Side-chain changes in a minibinder against a bacterial recombinase family protein

The target is a recombinase family protein from bacteria.

Target sequence: MLKYFIYCRKSTEEEERQILSIEAQLTELREYANREGLLIINEFTESKTAKEPGRPVFNQMVSEIEQGSAQDILAWNPDRLVRNSVDGGKIIYLVATGKIQSLKFPTLSK

Starting binder sequence: SEEDELEEFEKLLKKLIKRLKRLKKNGASESEITKILIILMMFYDKLKYRIREKKKNGGGDDSDDELIKVFQKLKKKLKKILR

In silico complex, binder last:
Amino acid sequence: MLKYFIYCRKSTEEEERQILSIEAQLTELREYANREGLLIINEFTESKTAKEPGRPVFNQMVSEIEQGSAQDILAWNPDRLVRNSVDGGKIIYLVATGKIQSLKFPTLSK
Amino acid sequence: SEEDELEEFEKLLKKLIKRLKRLKKNGASESEITKILIILMMFYDKLKYRIREKKKNGGGDDSDDELIKVFQKLKKKLKKILR
């Protein structure tokens, strides 16, 4: 059975956009995981203010995937994972080296 | 060094192509492959944005242009593999 991490993020810059709150993302992803029979190992949530840039929780999740704790990521939308070229490169690296086996995004369905 | 970073980037993209070929050969669904391609295209868009901003601030160099060329070659190879 594939082991999944849930990752949720919303920044203060996104408050005026139609981006789900962290709680709403968690609710939707937990329901999706239950319907699809996904094994959730851990949930990573990242809420950032304009005063604290960066993605320390994302980086911790990447590190745990590199160590083999999980091989799969469930997130609401791909733009929750790829926020800049550096983070996108980290995901591509994990896919290319086989550390990530599956990515799931309920907004892309199927 | 910059040349070492470019070389490592090219190696990474070649690994990605090999993995995508293996996934398709082993029966990975179009959905699974499509999700990887979406991430790759988003990465490329962010990379182009970063390079453009770097040039505005006077920092752009030839290695940035080579990264774009390497990615464009990857994109062509991916279209060939998926069709």

All structures and outcomes described here come from computational prediction of the binding interface, not from measurement.

1. M42->V, in the binder's second helix, makes predicted binding much weaker. The starting design, which is the first template, lays M42 against target P78, D79 and V82, whereas the variant cannot be placed reliably on the target. A short side chain that branches next to the backbone probably fits this patch less well than flexible methionine.

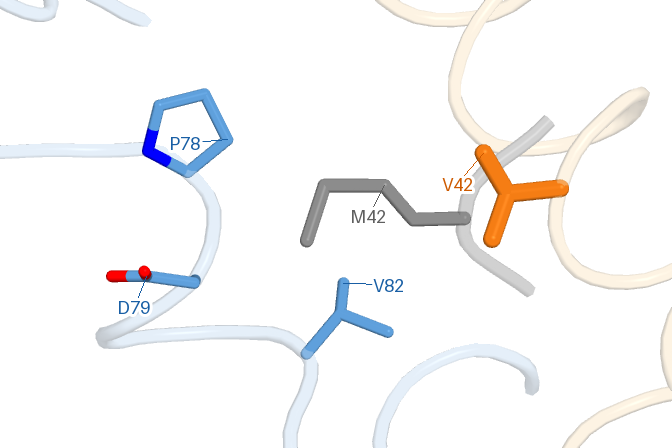
M42->V overlaid on the template's pose beside target P78, D79 and V82, with the old side chain gray, the new one orange and target residues blue. These views use one predicted model apiece and draw its polar contacts as dashes; only those that persist from model to model count as bonds in the text.

2. Predicted binding after I39->Y, also in the second helix, deteriorates sharply. Binder I39 sits among target P78, V82, I91, I92 and F105, and with tyrosine no dependable complex emerges. The likely difficulty is fitting a large ring with a polar tip into these close, nonpolar surroundings.

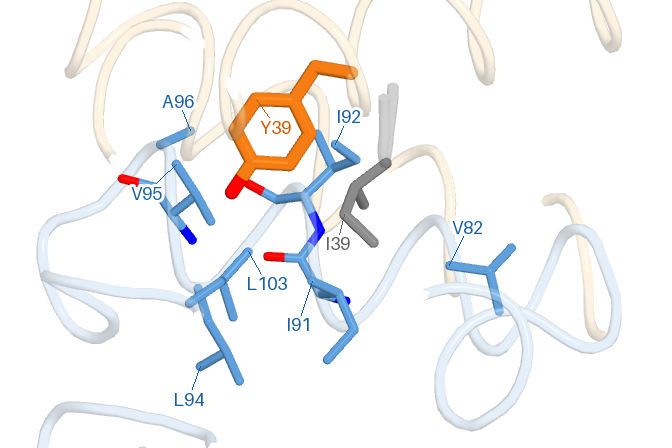
I39->Y overlaid on the template's pose, with target V82, I91, I92, V95 and L103 among the residues drawn.

3. Against the template, L40->V in the second helix likely wins on binding. Valine touches target I92 just as leucine does. Elsewhere, binder I39 loses I92, and binder S31 and K35 lose their hydrogen bonds to the backbone of target K110. The smaller side chain may let the helix settle differently, but the contacts do not explain the gain. V40 is carried forward.

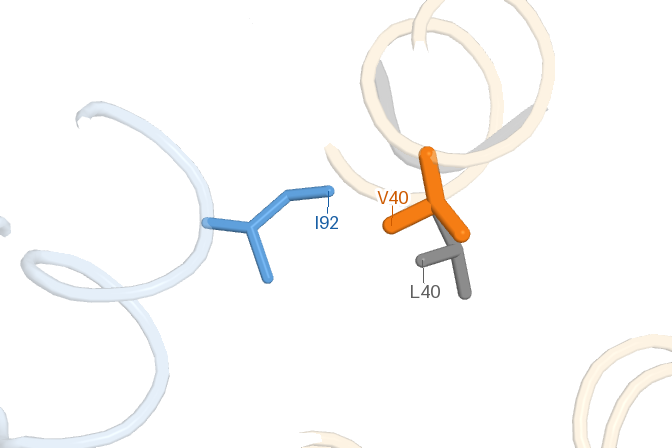
L40->V beside target I92.

4. The predicted affinity class for K35->Q with M42->L, both in the second helix, is improved. Binder Q35 keeps the lysine's contact with target F105 and adds a hydrogen bond to its backbone, while L42 holds target P78 and V82 but gives up D79. Binder I38 gains target L108, and binder I39 exchanges target I91 for L103. A neutral amide may suit a site close to target K104, and leucine preserves nonpolar bulk, though neither mutation can be credited alone. Both enter the template.

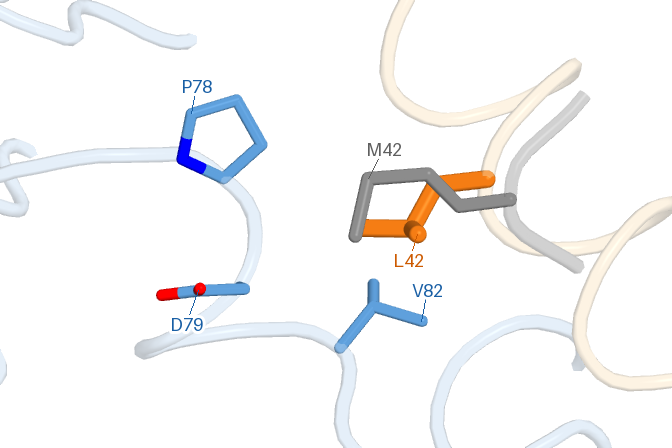
M42->L beside target P78, D79 and V82.

5. With L16->F in the first helix and Q35->R and I38->M in the second, predicted affinity falls steeply. Binder F16 adds target I92 to the leucine's contacts with V95 and A96. Binder R35 hydrogen-bonds to the backbone of target L103 instead of F105, and brings its positive charge close to target K104. Binder M38 keeps target L108 but loses P78. Charge repulsion and poorer cover of the proline are plausible costs, although their shares cannot be separated.

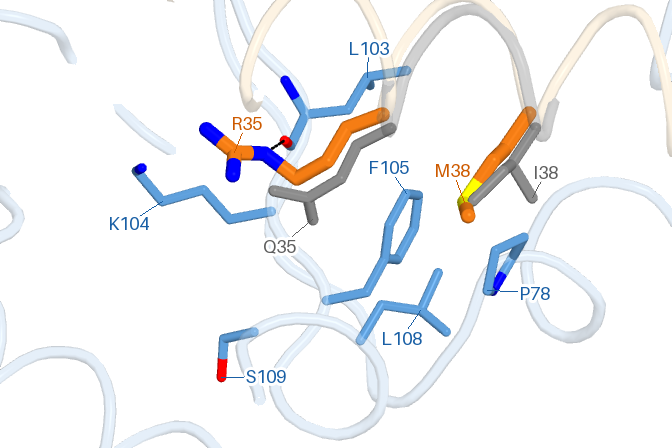
Q35->R and I38->M, with target P78, L103, K104, F105 and L108 among the residues drawn.

6. The model gives severely impaired binding for L12->R in the first helix combined with L47->T and R50->K in the second. In the template, binder L12 rests on target I92 and Y93, while binder L47 touches target S85 and binder R50 hydrogen-bonds to it. The variant has no well-defined placement. It introduces charge at a hydrophobic contact and shortens two partners of S85, and either change could be responsible.

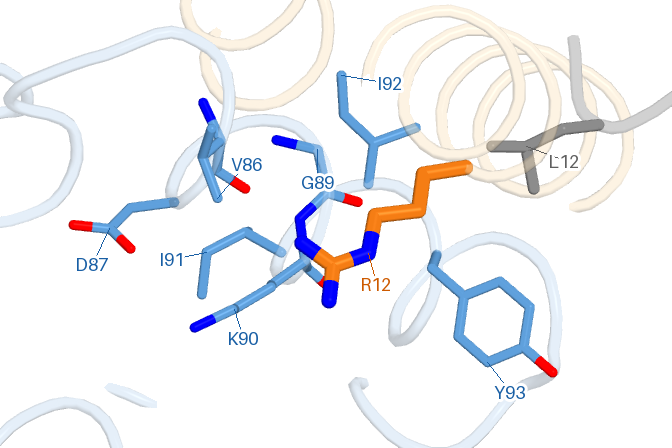
L12->R overlaid on the template's pose, with target G89, K90, I92 and Y93 among the residues drawn.

7. K15->I and L16->Q, neighbors in the first helix, together make predicted binding far weaker. Binder K15 ordinarily lies against target A96 and T97, and binder L16 against V95 and A96. After the mutations, the position of the binder is uncertain. A polar amide at 16 seems a poor partner for these small nonpolar residues, but the isoleucine may also contribute.

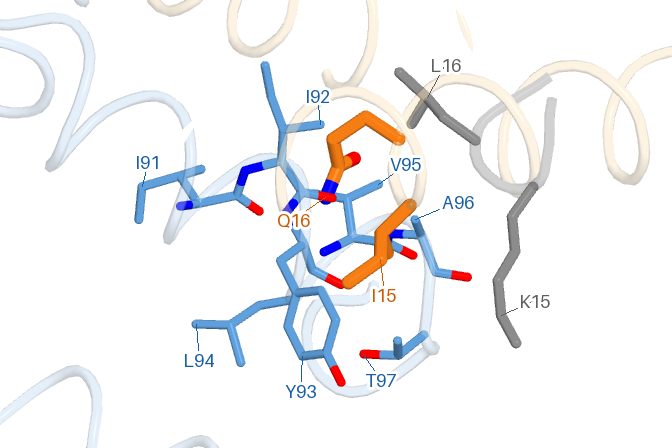
L16->Q and K15->I overlaid on the template's pose near target I92, V95, A96 and T97.

8. Modelled binding after L20->Y in the first helix, with I36->N and R50->T in the second, deteriorates greatly. Binder L20 has no persistent target contact, binder I36 touches target V95, and binder R50 hydrogen-bonds to target S85. No trustworthy arrangement is found for the variant. Asparagine removes a hydrophobic partner for V95, threonine is probably too short to reach S85, and tyrosine might disturb the binder's own packing.

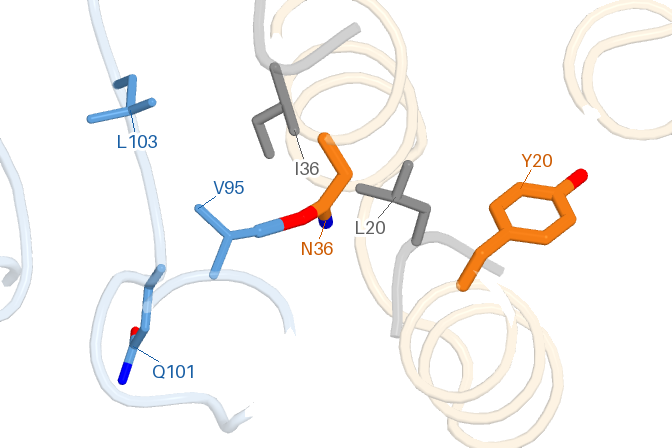
I36->N and L20->Y with target V95, Q101 and L103.

9. Compared with the template, the second-helix set I38->L, F43->L and K46->R likely loses on binding by a wide margin. Binder L38 adds target F105 to P78 and L108. Binder F43 spans target S85, G88, G89 and I92, but leucine reaches only G88 and I92. Binder R46 hydrogen-bonds to the backbone of target V82 and R83 while giving up the lysine's contacts with N84 and S85. Binder L47 and R50 also lose S85. Glycines leave a flat surface that an aromatic ring can cover, so losing the ring may matter, as may the broad retreat from S85.

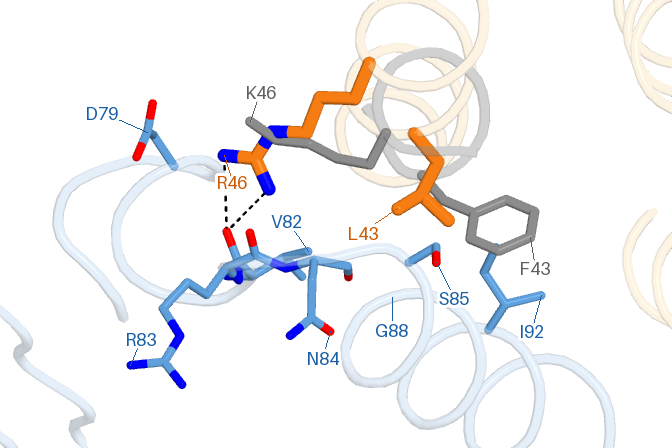
F43->L and K46->R beside target V82, R83, N84, S85, G88 and I92.

10. For K15->R in the first helix with L42->S in the second, the predicted affinity class is compromised. Binder R15 touches target A96 and T97 as lysine does. Binder S42 retains target V82 but loses P78, and binder K46 gains contact with V82 and a salt bridge to target D79. The ion pair apparently does not repay the lost nonpolar contact, although the arginine is not tested separately. Since this variant still docks and the valine variant of step 1 does not, side-chain length is unlikely to be the whole story at 42.

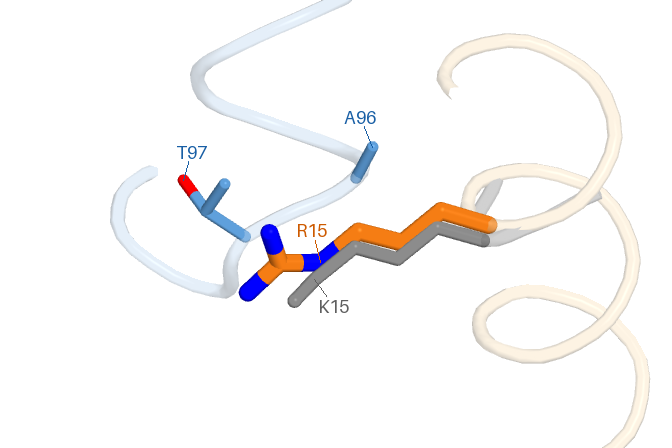
K15->R beside target A96 and T97.

11. With K15->V in the first helix and V40->Q and K46->T in the second, computed affinity drops markedly. The template sets binder K15 against target A96 and T97, V40 against target I92, and K46 along target R83, N84 and S85. The variant finds no convincing position. Glutamine places a polar group by I92 and threonine lacks lysine's reach, both possible reasons for the loss.

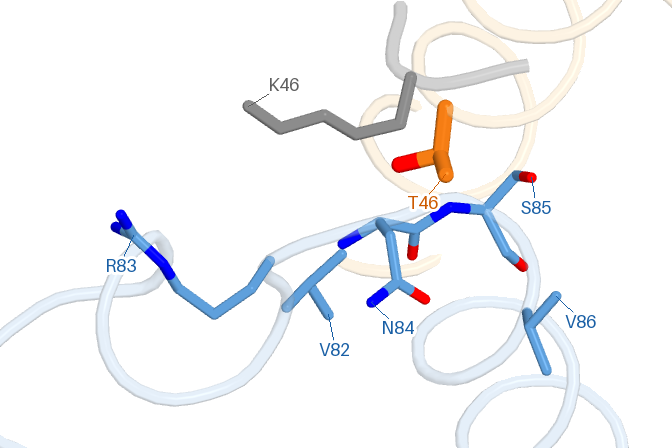
K46->T overlaid on the template's pose beside target V82, R83, N84, S85 and V86.

12. The prediction for F43->H in the second helix with L67->K in the third is strongly impaired binding. Binder H43 hydrogen-bonds to the backbone of target S85 and still touches S85, G88 and I92, but no longer lies against G89. Binder L47 loses S85. Binder position 67 makes no lasting target contact with either side chain, so any effect there is presumably indirect. The smaller, more polar ring is the more obvious suspect, though this pair does not isolate it.

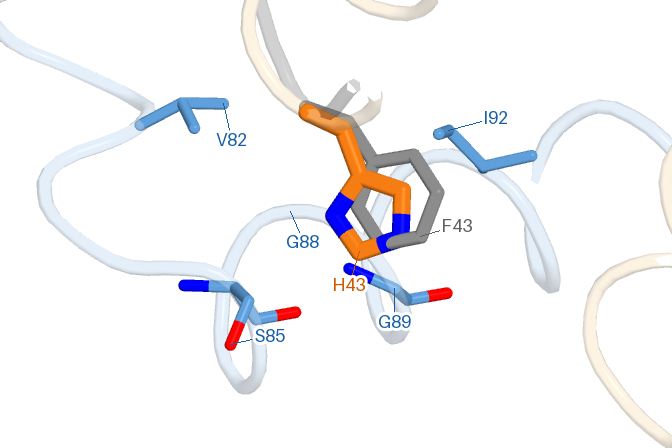
F43->H beside target V82, S85, G88, G89 and I92.

13. R19->F in the first helix, with I38->Y and I39->N in the second, makes modelled binding much weaker. The binder docks in a different pose, in which F19 meets target T97 rather than A96. Binder Y38 has no stable partner where isoleucine touches target P78 and L108. Binder N39 only grazes target V95, in place of P78, V82, L103 and F105. Losing the aliphatic pair at 38 and 39 plausibly removes an anchor for the original orientation.

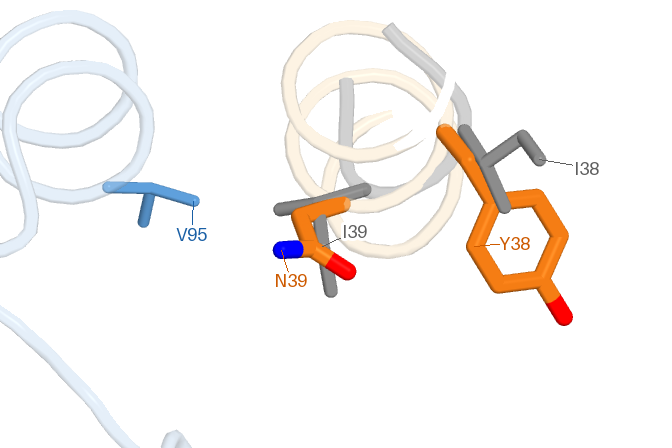
I39->N and I38->Y near target V95, with the old binder overlaid on the new pose.

14. Predicted binding after K15->A and R19->Q in the first helix, with I39->V in the second, improves. Binder A15 only brushes target A96 and leaves T97, while Q19 keeps the arginine's contact with A96 and L16 loses it. Binder V39 retains target L103 and F105 but releases P78 and V82, and binder I36 gains L103. Smaller side chains may allow a closer fit, and removing two positive charges may help, but the contacts single out no cause. All three mutations pass into the template.

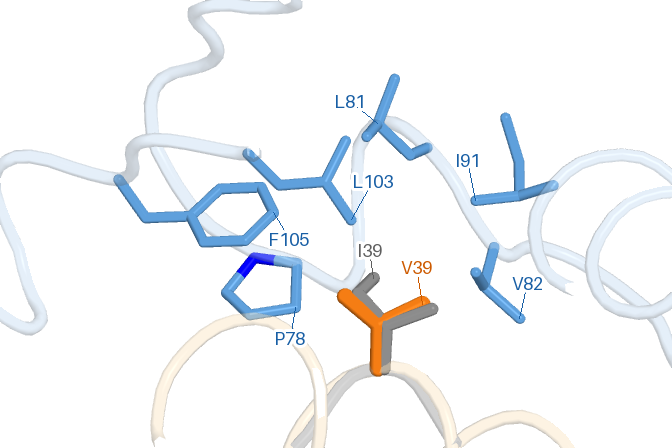
I39->V with target P78, L81, V82, I91, L103 and F105.

15. Against the new template, L23->F, F43->H and V70->Y, in the first, second and third helices respectively, likely lose heavily on binding. Binder F23 makes fuller contact with target Q101 than leucine does, and binder Q19 gains a hydrogen bond to the backbone of target A96. Binder position 70 has no regular target contact before or after. Binder H43 hydrogen-bonds to the backbone of target S85 and G89 but loses the phenyl ring's packing against G89. The added polar bonds evidently do not rescue this combination.

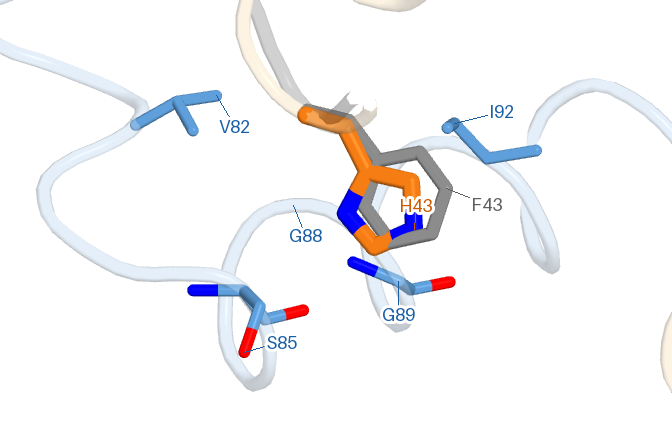
F43->H with target V82, S85, G88, G89 and I92.

16. The computed affinity class for Q35->F in the second helix with K73->E in the third is badly compromised. Binder Q35 touches target F105 and hydrogen-bonds to its backbone, whereas binder K73 has no consistent target partner. The variant yields no reliable complex. A phenyl ring cannot make the amide's bond and may crowd the target strand, though the charge reversal could also affect the binder itself.

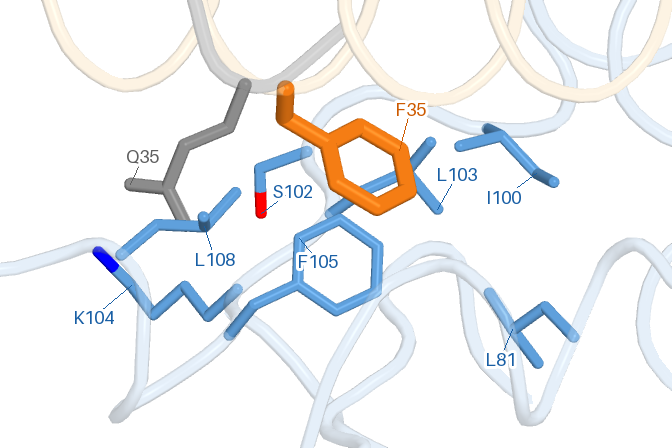
Q35->F overlaid on the template's pose, with target L103, K104, F105 and L108 among the residues drawn.

17. With F43->H alone introduced into the second helix, predicted affinity falls a long way. Histidine again hydrogen-bonds to the backbone of target S85 and G89 while losing its packing against G89. Binder L42 loses target D79, which it touches in the current template, and binder L47 loses target S85. This mutation is therefore enough for a large loss, and could account for steps 12 and 15. Burying a polar ring probably costs more than its hydrogen bonds return.

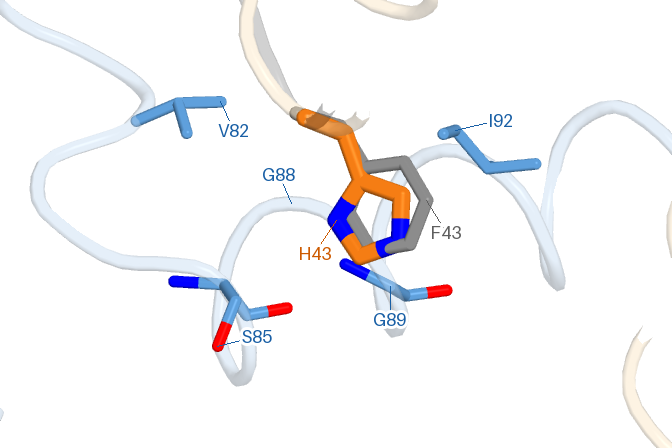
F43->H as a single mutation beside target V82, S85, G88, G89 and I92.

The best design overall is the template from step 14, carrying K15->A, R19->Q, K35->Q, I39->V, L40->V and M42->L. It is predicted to bind far better than the starting design, and its interface is modelled with confidence.

Final binder sequence: SEEDELEEFEKLLKALIKQLKRLKKNGASESEITQILIVVMLFYDKLKYRIREKKKNGGGDDSDDELIKVFQKLKKKLKKILR

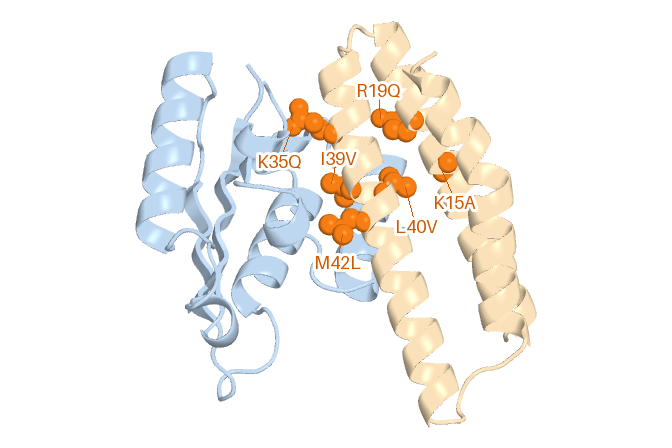
The final complex, with the target pale blue, the binder pale orange and the side chains that differ from the start as orange spheres.

For this target, the predictions favor a mostly nonpolar face on the binder's second helix. Binder position 43 does best with phenylalanine across target S85, G88, G89 and I92. Compact aliphatic residues suit the positions before it: binder I36 against target V95 and L103, I38 against P78 and L108, V39 against L103 and F105, V40 against I92, and L42 against P78, D79 and V82. From the first helix, binder L12 and L16 extend the hydrophobic cover over target I92, Y93 and V95.

Polar residues are favored at the margins, with binder Q35 bonding to the backbone of target F105, Q19 beside target A96, and K46 and R50 flanking L47 around target S85. Alanine suffices at binder position 15. Many of these preferences rest on combined mutations and remain tentative.

The firmest things to avoid in the binder, each predicted to be costly alone, are tyrosine at 39, valine at 42 and histidine at 43. Less directly, the predictions discourage polar residues at the hydrophobic positions, positive charge near target K104, and new hydrogen bonds gained at the expense of nonpolar packing.